# Side-chain replacements in a nanobody designed against a nematode KH domain-containing protein

The starting design is a 113-residue nanobody (VHH) modelled against the ATP-dependent RNA helicase PRP5/DDX46/KHDC4 KH domain-containing protein of Strongyloidea, or possibly one domain of it.

Target sequence: MTSQEEEWQYFEEELDINDFPQQVRYRVCSRESLGHISEFADVGISVKGSHYPPGKEPKDGERKLYLLLEARHERNLKCAKEEIVRIMKDAFRQLTAQMQRGGPSGRYKVF

Starting nanobody: QVQLQESGGGLVQAGGSLRLSCAASGNTFGLLIMGWYRQAPGKEREFVAAIFREILINYADSVKGRFTISRDNAKNTVYLQMNSLKPEDTAVYYCASLDTGYWGQGTQVTVSS

This is the structural model for those sequences.
Amino acid sequence: MTSQEEEWQYFEEELDINDFPQQVRYRVCSRESLGHISEFADVGISVKGSHYPPGKEPKDGERKLYLLLEARHERNLKCAKEEIVRIMKDAFRQLTAQMQRGGPSGRYKVF
Amino acid sequence: QVQLQESGGGLVQAGGSLRLSCAASGNTFGLLIMGWYRQAPGKEREFVAAIFREILINYADSVKGRFTISRDNAKNTVYLQMNSLKPEDTAVYYCASLDTGYWGQGTQVTVSS
């Protein structure tokens, strides 16, 4: 009866991230972020698929970029998702601060 | 090419409200980072707000709680609802596509005391 008494539970979730801005995708997929999320939420996290820009579709058998989350408890998946969103929001704040300086001047002064 | 056209500016008393609109030409803006900047006379242009797909939103500290950015993807339009306006909000407001660097021509907002 020992193996059945310790039956493993397995939960997984896929999070689509292909269409987020590049800086946001890079931050979430960085080794630092993935390691932090895994330790913080007690999940397995893997980057799957490949990035496809807008209007381009995956080849047969390929998928657009996503994260695979794997855990022993549903609460771990919820915790991981909340932390991923927090990281994305922080990356977006940094991105928008950086774009204030670079965006307007470079594109309008073609001569 | 992206063309951006702001509207909704005007004169308003302090404490009042205005809603700015930014219509984008072309039908590819669903994946663009859209935002608002403003520039008062003699000052540098400053960030006001940005939005991505209604999910990621950022505000400048000076407008947080008073201004709300939103978008209507069916109309390719971005909005800035400005409440509790103050004289220091007086500026030309510019719509921008932050990731492409295109700007609108601006709309004047003047807040009288």

Numbering is sequential along each chain and follows no antibody scheme. The nanobody's CDR1 and CDR2 lie across a target loop (Asp19 to Pro21) and a helical face (Met88 to Thr96). Its framework and CDR3 meet the following stretch of the target, from Met99 to Tyr108.

Structures and outcomes alike are computed, not measured: a model's rating of the predicted interface decides each comparison. Every replacement is in the nanobody, and each variant is compared with the template, the best design so far.

## 1. I33L and L56P

Together, I33L in CDR1 and L56P in CDR2 are predicted to be deleterious. Leu33 keeps target Phe92 but trades Pro21 for Leu95. Leu56 lies against target Phe20, Met88, Lys89 and Phe92, whereas proline holds no lasting contact, and the nanobody shifts. Losing this hydrophobic cover is a plausible cause, though the two effects cannot be separated.

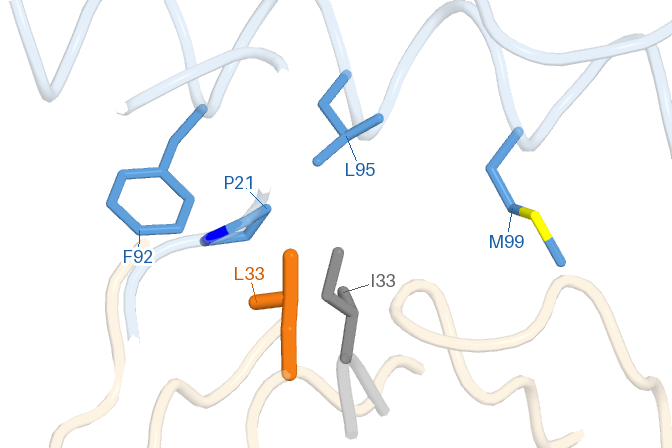
I33L near target Pro21, Phe92 and Leu95, with the old side chain gray, the new one orange and target residues blue. Throughout, dashed lines are the polar contacts of just the one model drawn; the text counts only contacts that most of the models share.

## 2. L56F

With L56F in CDR2, the modelled interface improves. Phenylalanine meets the same four target residues as leucine, and its larger ring may cover them more fully. Nanobody Tyr37 gains a hydrogen bond to the target's Met99 backbone, while Arg53 gives up its salt bridge to target Asp19. This variant becomes the template.

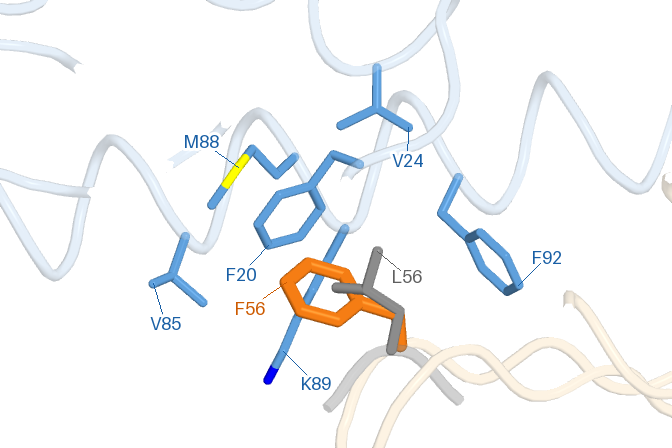
L56F with target Phe20, Met88, Lys89 and Phe92.

## 3. F52L and T100P

The combination of F52L (CDR2) and T100P (CDR3) scores below the template. Leu52 retains phenylalanine's contacts with target Phe20, Pro21 and Phe92, but Pro100 loses threonine's faint touch on Phe111. The pose moves, drawing nanobody Leu31 off target Asp19 and Pro54. Either the smaller side chain or the stiffer loop could be responsible.

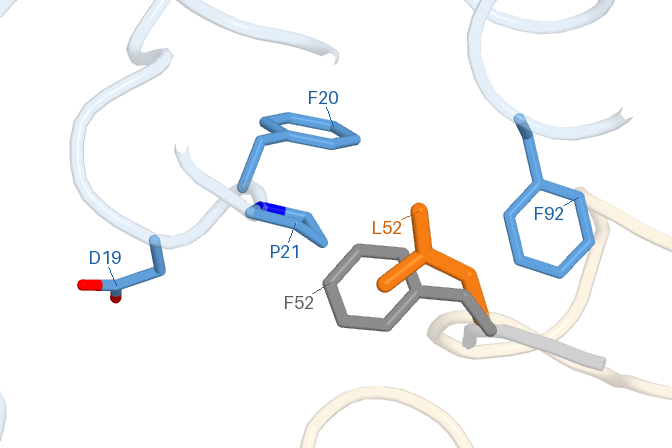
F52L with target Phe20, Pro21 and Phe92.

## 4. G101M

G101M in CDR3 is predicted to be neutral. Glycine only grazes target Val110, while methionine reaches Pro104 in a shifted pose that also brings nanobody Arg45 onto target Tyr108. The added contacts yield no net gain, and glycine stays.

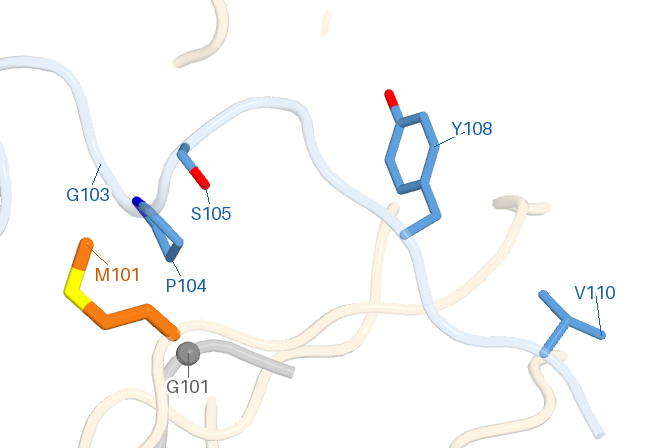
G101M near target Pro104, Tyr108 and Val110.

## 5. F56E

The CDR2 replacement F56E scores far below the template. No reliable binding mode is predicted. Phe56 covers target Phe20, Met88, Lys89 and Phe92, and a carboxylate probably costs too much to bury in this largely nonpolar patch, even beside a lysine.

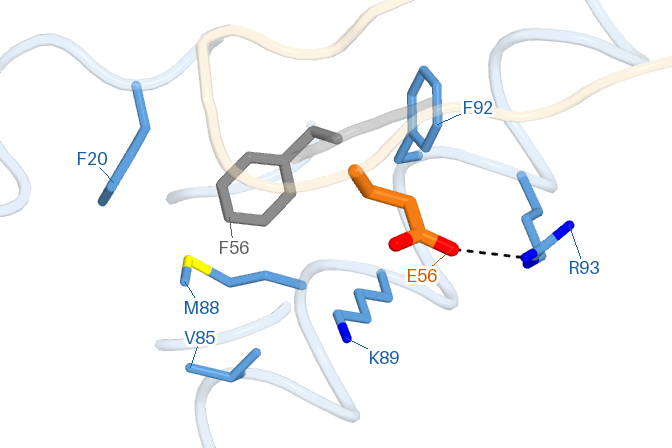
F56E with target Phe20, Met88, Lys89 and Phe92.

## 6. R53W

R53W, also in CDR2, is predicted to be strongly deleterious. Arginine rests on target Phe20, next to the acidic Asp19, but with tryptophan the nanobody cannot be placed with confidence. The rigid indole may fit poorly where a flexible, positive side chain is accommodated.

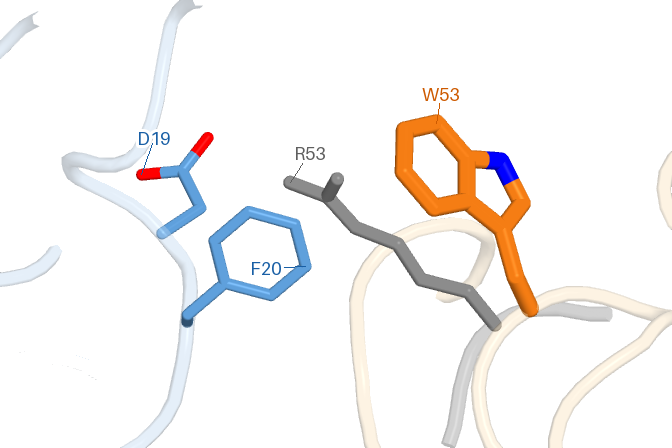
R53W beside target Asp19 and Phe20.

## 7. L98I

After L98I in CDR3, the modelled interface deteriorates. Both isomers contact target Met99, but nanobody Tyr37 loses its hydrogen bond to that residue's backbone. Branching nearer the main chain may disturb the local fit. Leucine is retained.

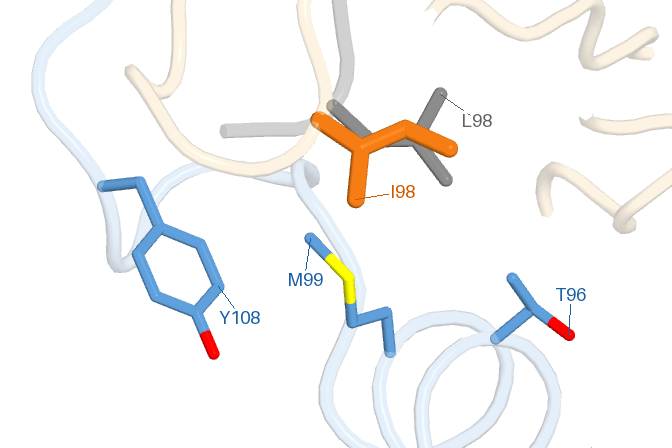
L98I with target Thr96, Met99 and Tyr108.

## 8. A50L and F52L

Pairing A50L with F52L in CDR2 gives a variant that scores well below the template. Position 50 keeps target Phe92 but loses Thr96, and position 52 keeps only Phe20, releasing Pro21 and Phe92. The nanobody is displaced. Since Leu52 holds all three partners in variant 3, crowding by Leu50 may contribute, although it is not tested alone.

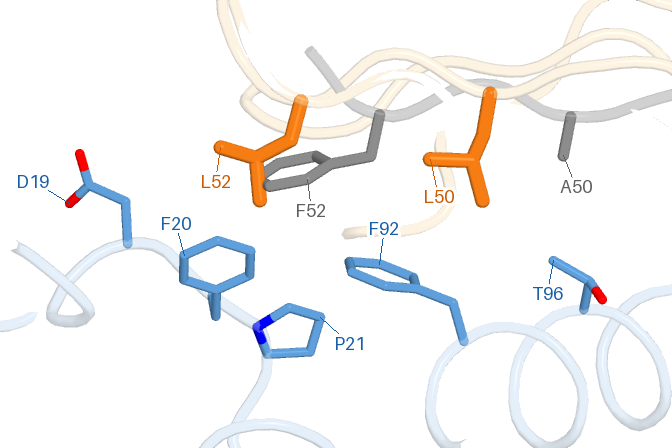
A50L and F52L with target Phe20, Pro21, Phe92 and Thr96.

## 9. F52Y

F52Y in CDR2 is predicted to be deleterious. Tyrosine preserves the ring's contacts with target Phe20, Pro21 and Phe92 and adds a hydrogen bond to the Asp19 backbone. However, the pose shifts, and nanobody Leu31 leaves target Asp19. Accommodating the hydroxyl apparently costs more than the bond returns.

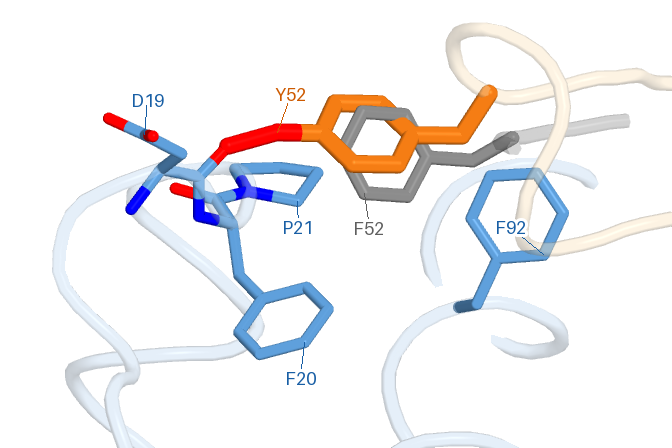
F52Y with target Asp19, Phe20, Pro21 and Phe92.

## 10. A50W and N58Y

When CDR2 carries both A50W and N58Y, the modelled interface deteriorates sharply. In the template, Ala50 sits against target Phe92 and Thr96, while Asn58 touches Arg93 and hydrogen-bonds to Thr96. The variant finds no dependable pose, perhaps because one or both rings are too bulky so near the helix.

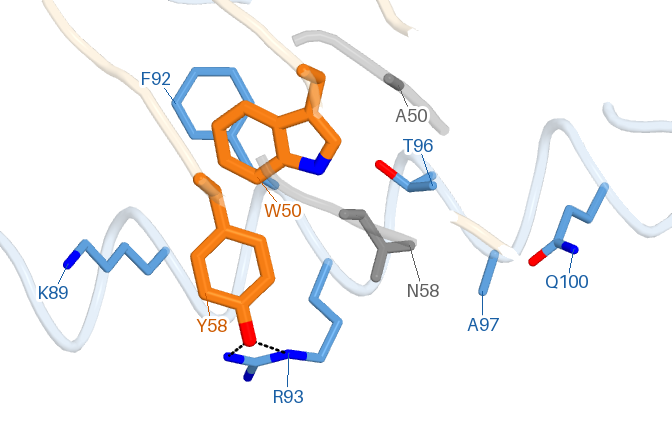
A50W and N58Y with target Phe92, Arg93 and Thr96.

## 11. A50E and D99E

A50E (CDR2) with D99E (CDR3) scores far below the template. Again the placement is uncertain. Asp99 has only marginal contact with target Phe111 and the replacement keeps its charge, so the likelier cause is the charge that Glu50 would press against target Phe92. The pairing leaves this unproven.

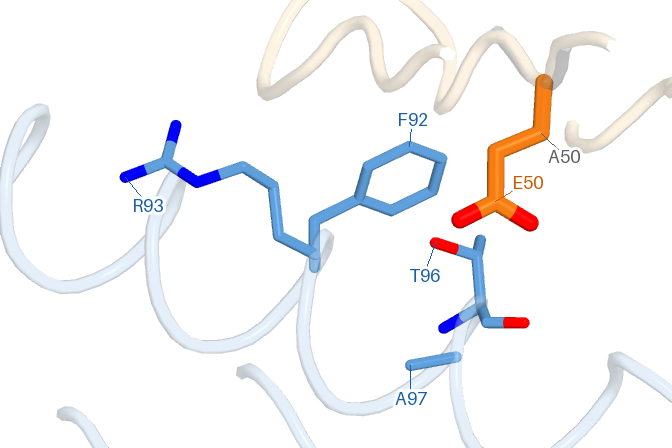
A50E, with the variant laid onto the template's pose, near target Phe92 and Thr96.

## 12. D99N

D99N in CDR3 is predicted to be beneficial. Where aspartate skims target Phe111, asparagine settles against both Val110 and Phe111. Nanobody Tyr37 and Trp103 also gain contact with target Pro104. A neutral amide probably suits this hydrophobic end of the target chain better than a charge does. Asn99 joins Phe56 in the template.

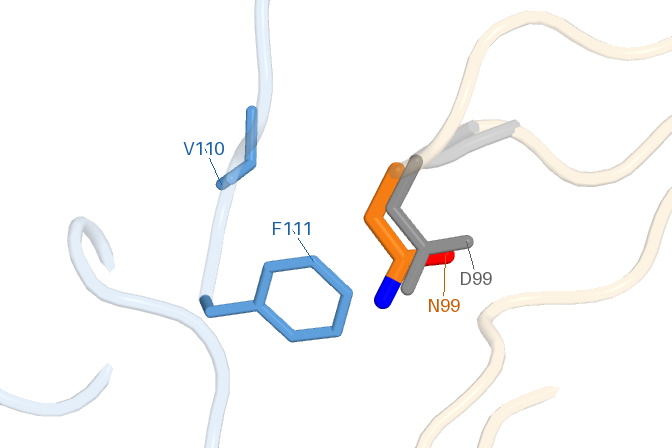
D99N with target Val110 and Phe111.

## 13. I55W

With I55W in CDR2, the modelled interface deteriorates markedly. Isoleucine lies on target Lys89, whereas tryptophan contacts Phe20 and the pose changes. The salt bridge from nanobody Arg53 to target Asp19 returns, but Tyr37 loses its hydrogen bond to target Met99 and its contacts with Gly103 and Pro104. The large ring seems to unsettle distant parts of the interface.

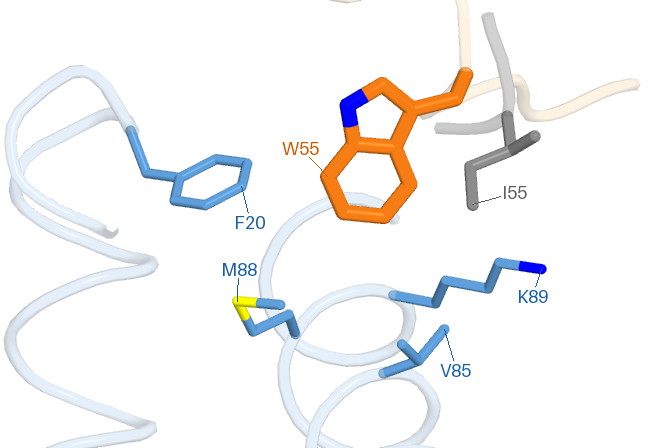
I55W near target Phe20 and Lys89.

## 14. L31A

The CDR1 replacement L31A scores below the template. Leucine spans target Asp19 and Pro54, and alanine maintains neither contact, presumably because it is too short. Leu31 is kept.

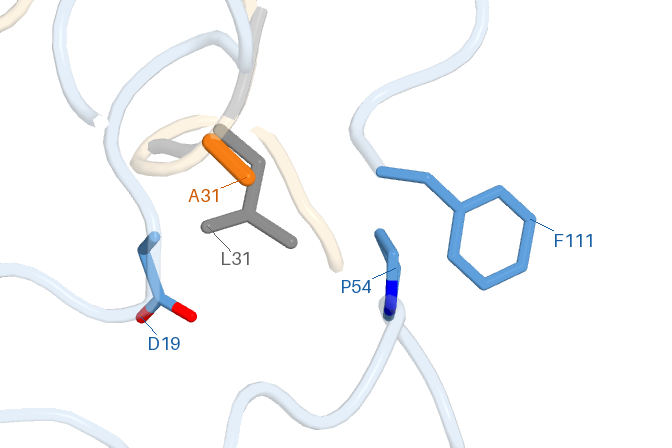
L31A with target Asp19, Pro54 and Phe111.

## 15. I55L

For I55L in CDR2, the modelled interface is essentially unchanged. Leucine makes less contact with target Lys89 than isoleucine does, suggesting that this contact matters little when side-chain size is preserved. Isoleucine stays.

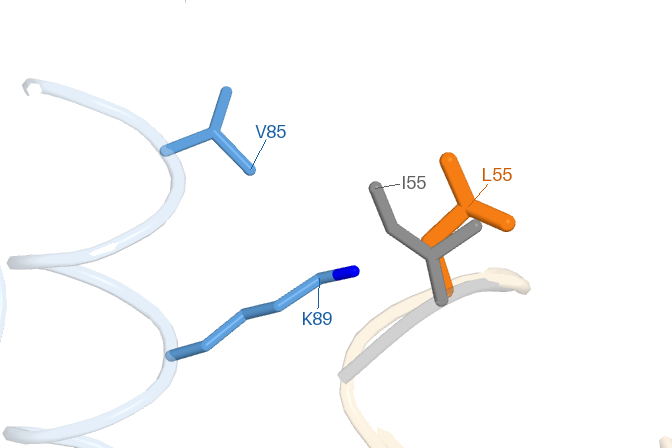
I55L beside target Val85 and Lys89.

## 16. I51K and F56L

The CDR2 variant combining I51K and F56L scores above the template. Lys51, like isoleucine, scarcely meets target Phe92. The restored Leu56 keeps all four of phenylalanine's partners and adds target Val24. Nanobody Ile33 gains target Leu95, and Arg53 regains its salt bridge to target Asp19. Because phenylalanine scores above leucine in variant 2, the preference may depend on context, or Lys51 may act indirectly. Neither replacement can be credited alone, and both enter the template.

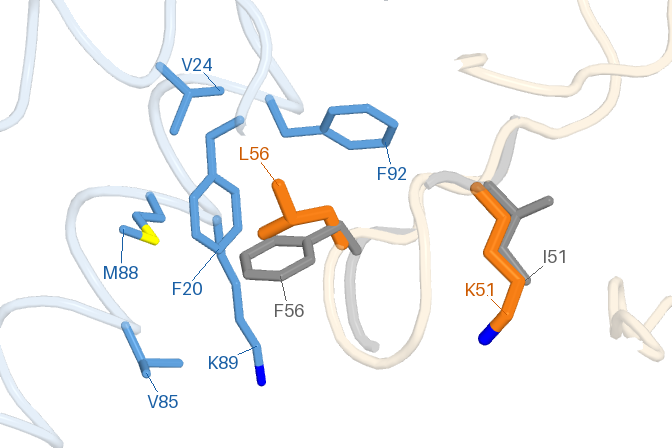
I51K and F56L with target Phe20, Val24, Met88, Lys89 and Phe92.

## 17. I33Q

I33Q in CDR1 is predicted to be strongly deleterious. Isoleucine touches target Pro21, Phe92 and Leu95, but glutamine keeps only Pro21 and the nanobody shifts. A polar amide is probably ill suited to this hydrophobic cluster.

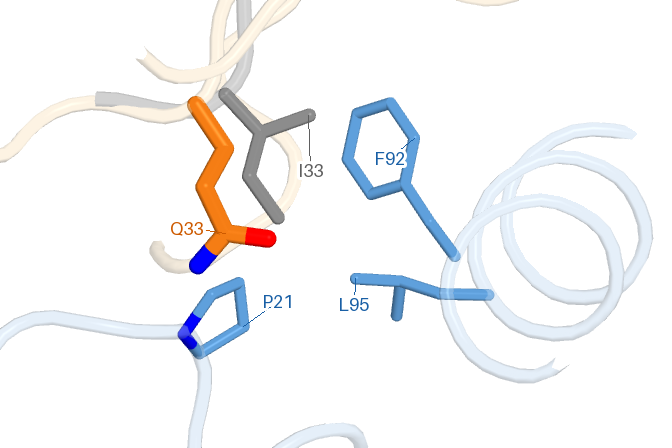
I33Q with target Pro21, Phe92 and Leu95.

## The final design and what the target favors

The best design is variant 16, which differs from the start by I51K and D99N. It scores far above the starting design, and its interface is predicted with confidence.

Final nanobody: QVQLQESGGGLVQAGGSLRLSCAASGNTFGLLIMGWYRQAPGKEREFVAAKFREILINYADSVKGRFTISRDNAKNTVYLQMNSLKPEDTAVYYCASLNTGYWGQGTQVTVSS

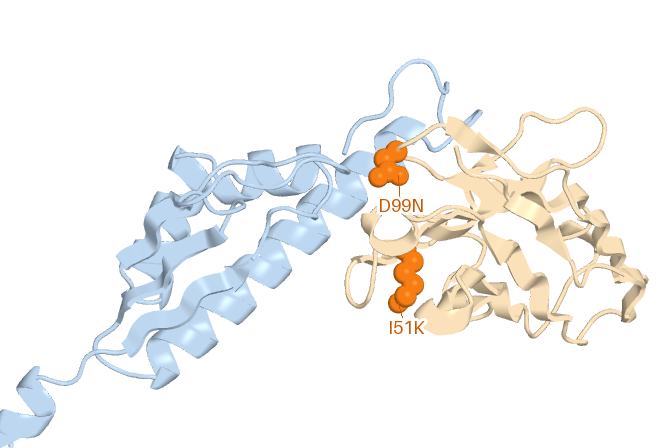
The final complex, with the target pale blue, the nanobody pale orange and side chains that differ from the start as orange spheres.

The predictions favor hydrophobic cover of target Phe20, Pro21 and Phe92, supplied by nanobody Ile33, Phe52 and either leucine or phenylalanine at 56. Beside this core, they favor a long nonpolar side chain at 31, a medium aliphatic one at 55, and arginine over tryptophan at 53, near target Asp19. Small Ala50, and Asn58 with its hydrogen bond to target Thr96, appear worth keeping, although the evidence comes only from paired replacements.

Toward the target's C-terminus, the models favor nanobody Leu98 against target Met99, where framework Tyr37 also hydrogen-bonds to the backbone. They prefer neutral Asn99 in the nanobody, whose backbone pairs with that of target Val110. The changes to avoid, by these predictions, are polar or charged groups in the core (33, 52 and 56), tryptophan at 53 or 55, and probably anything larger than alanine at 50.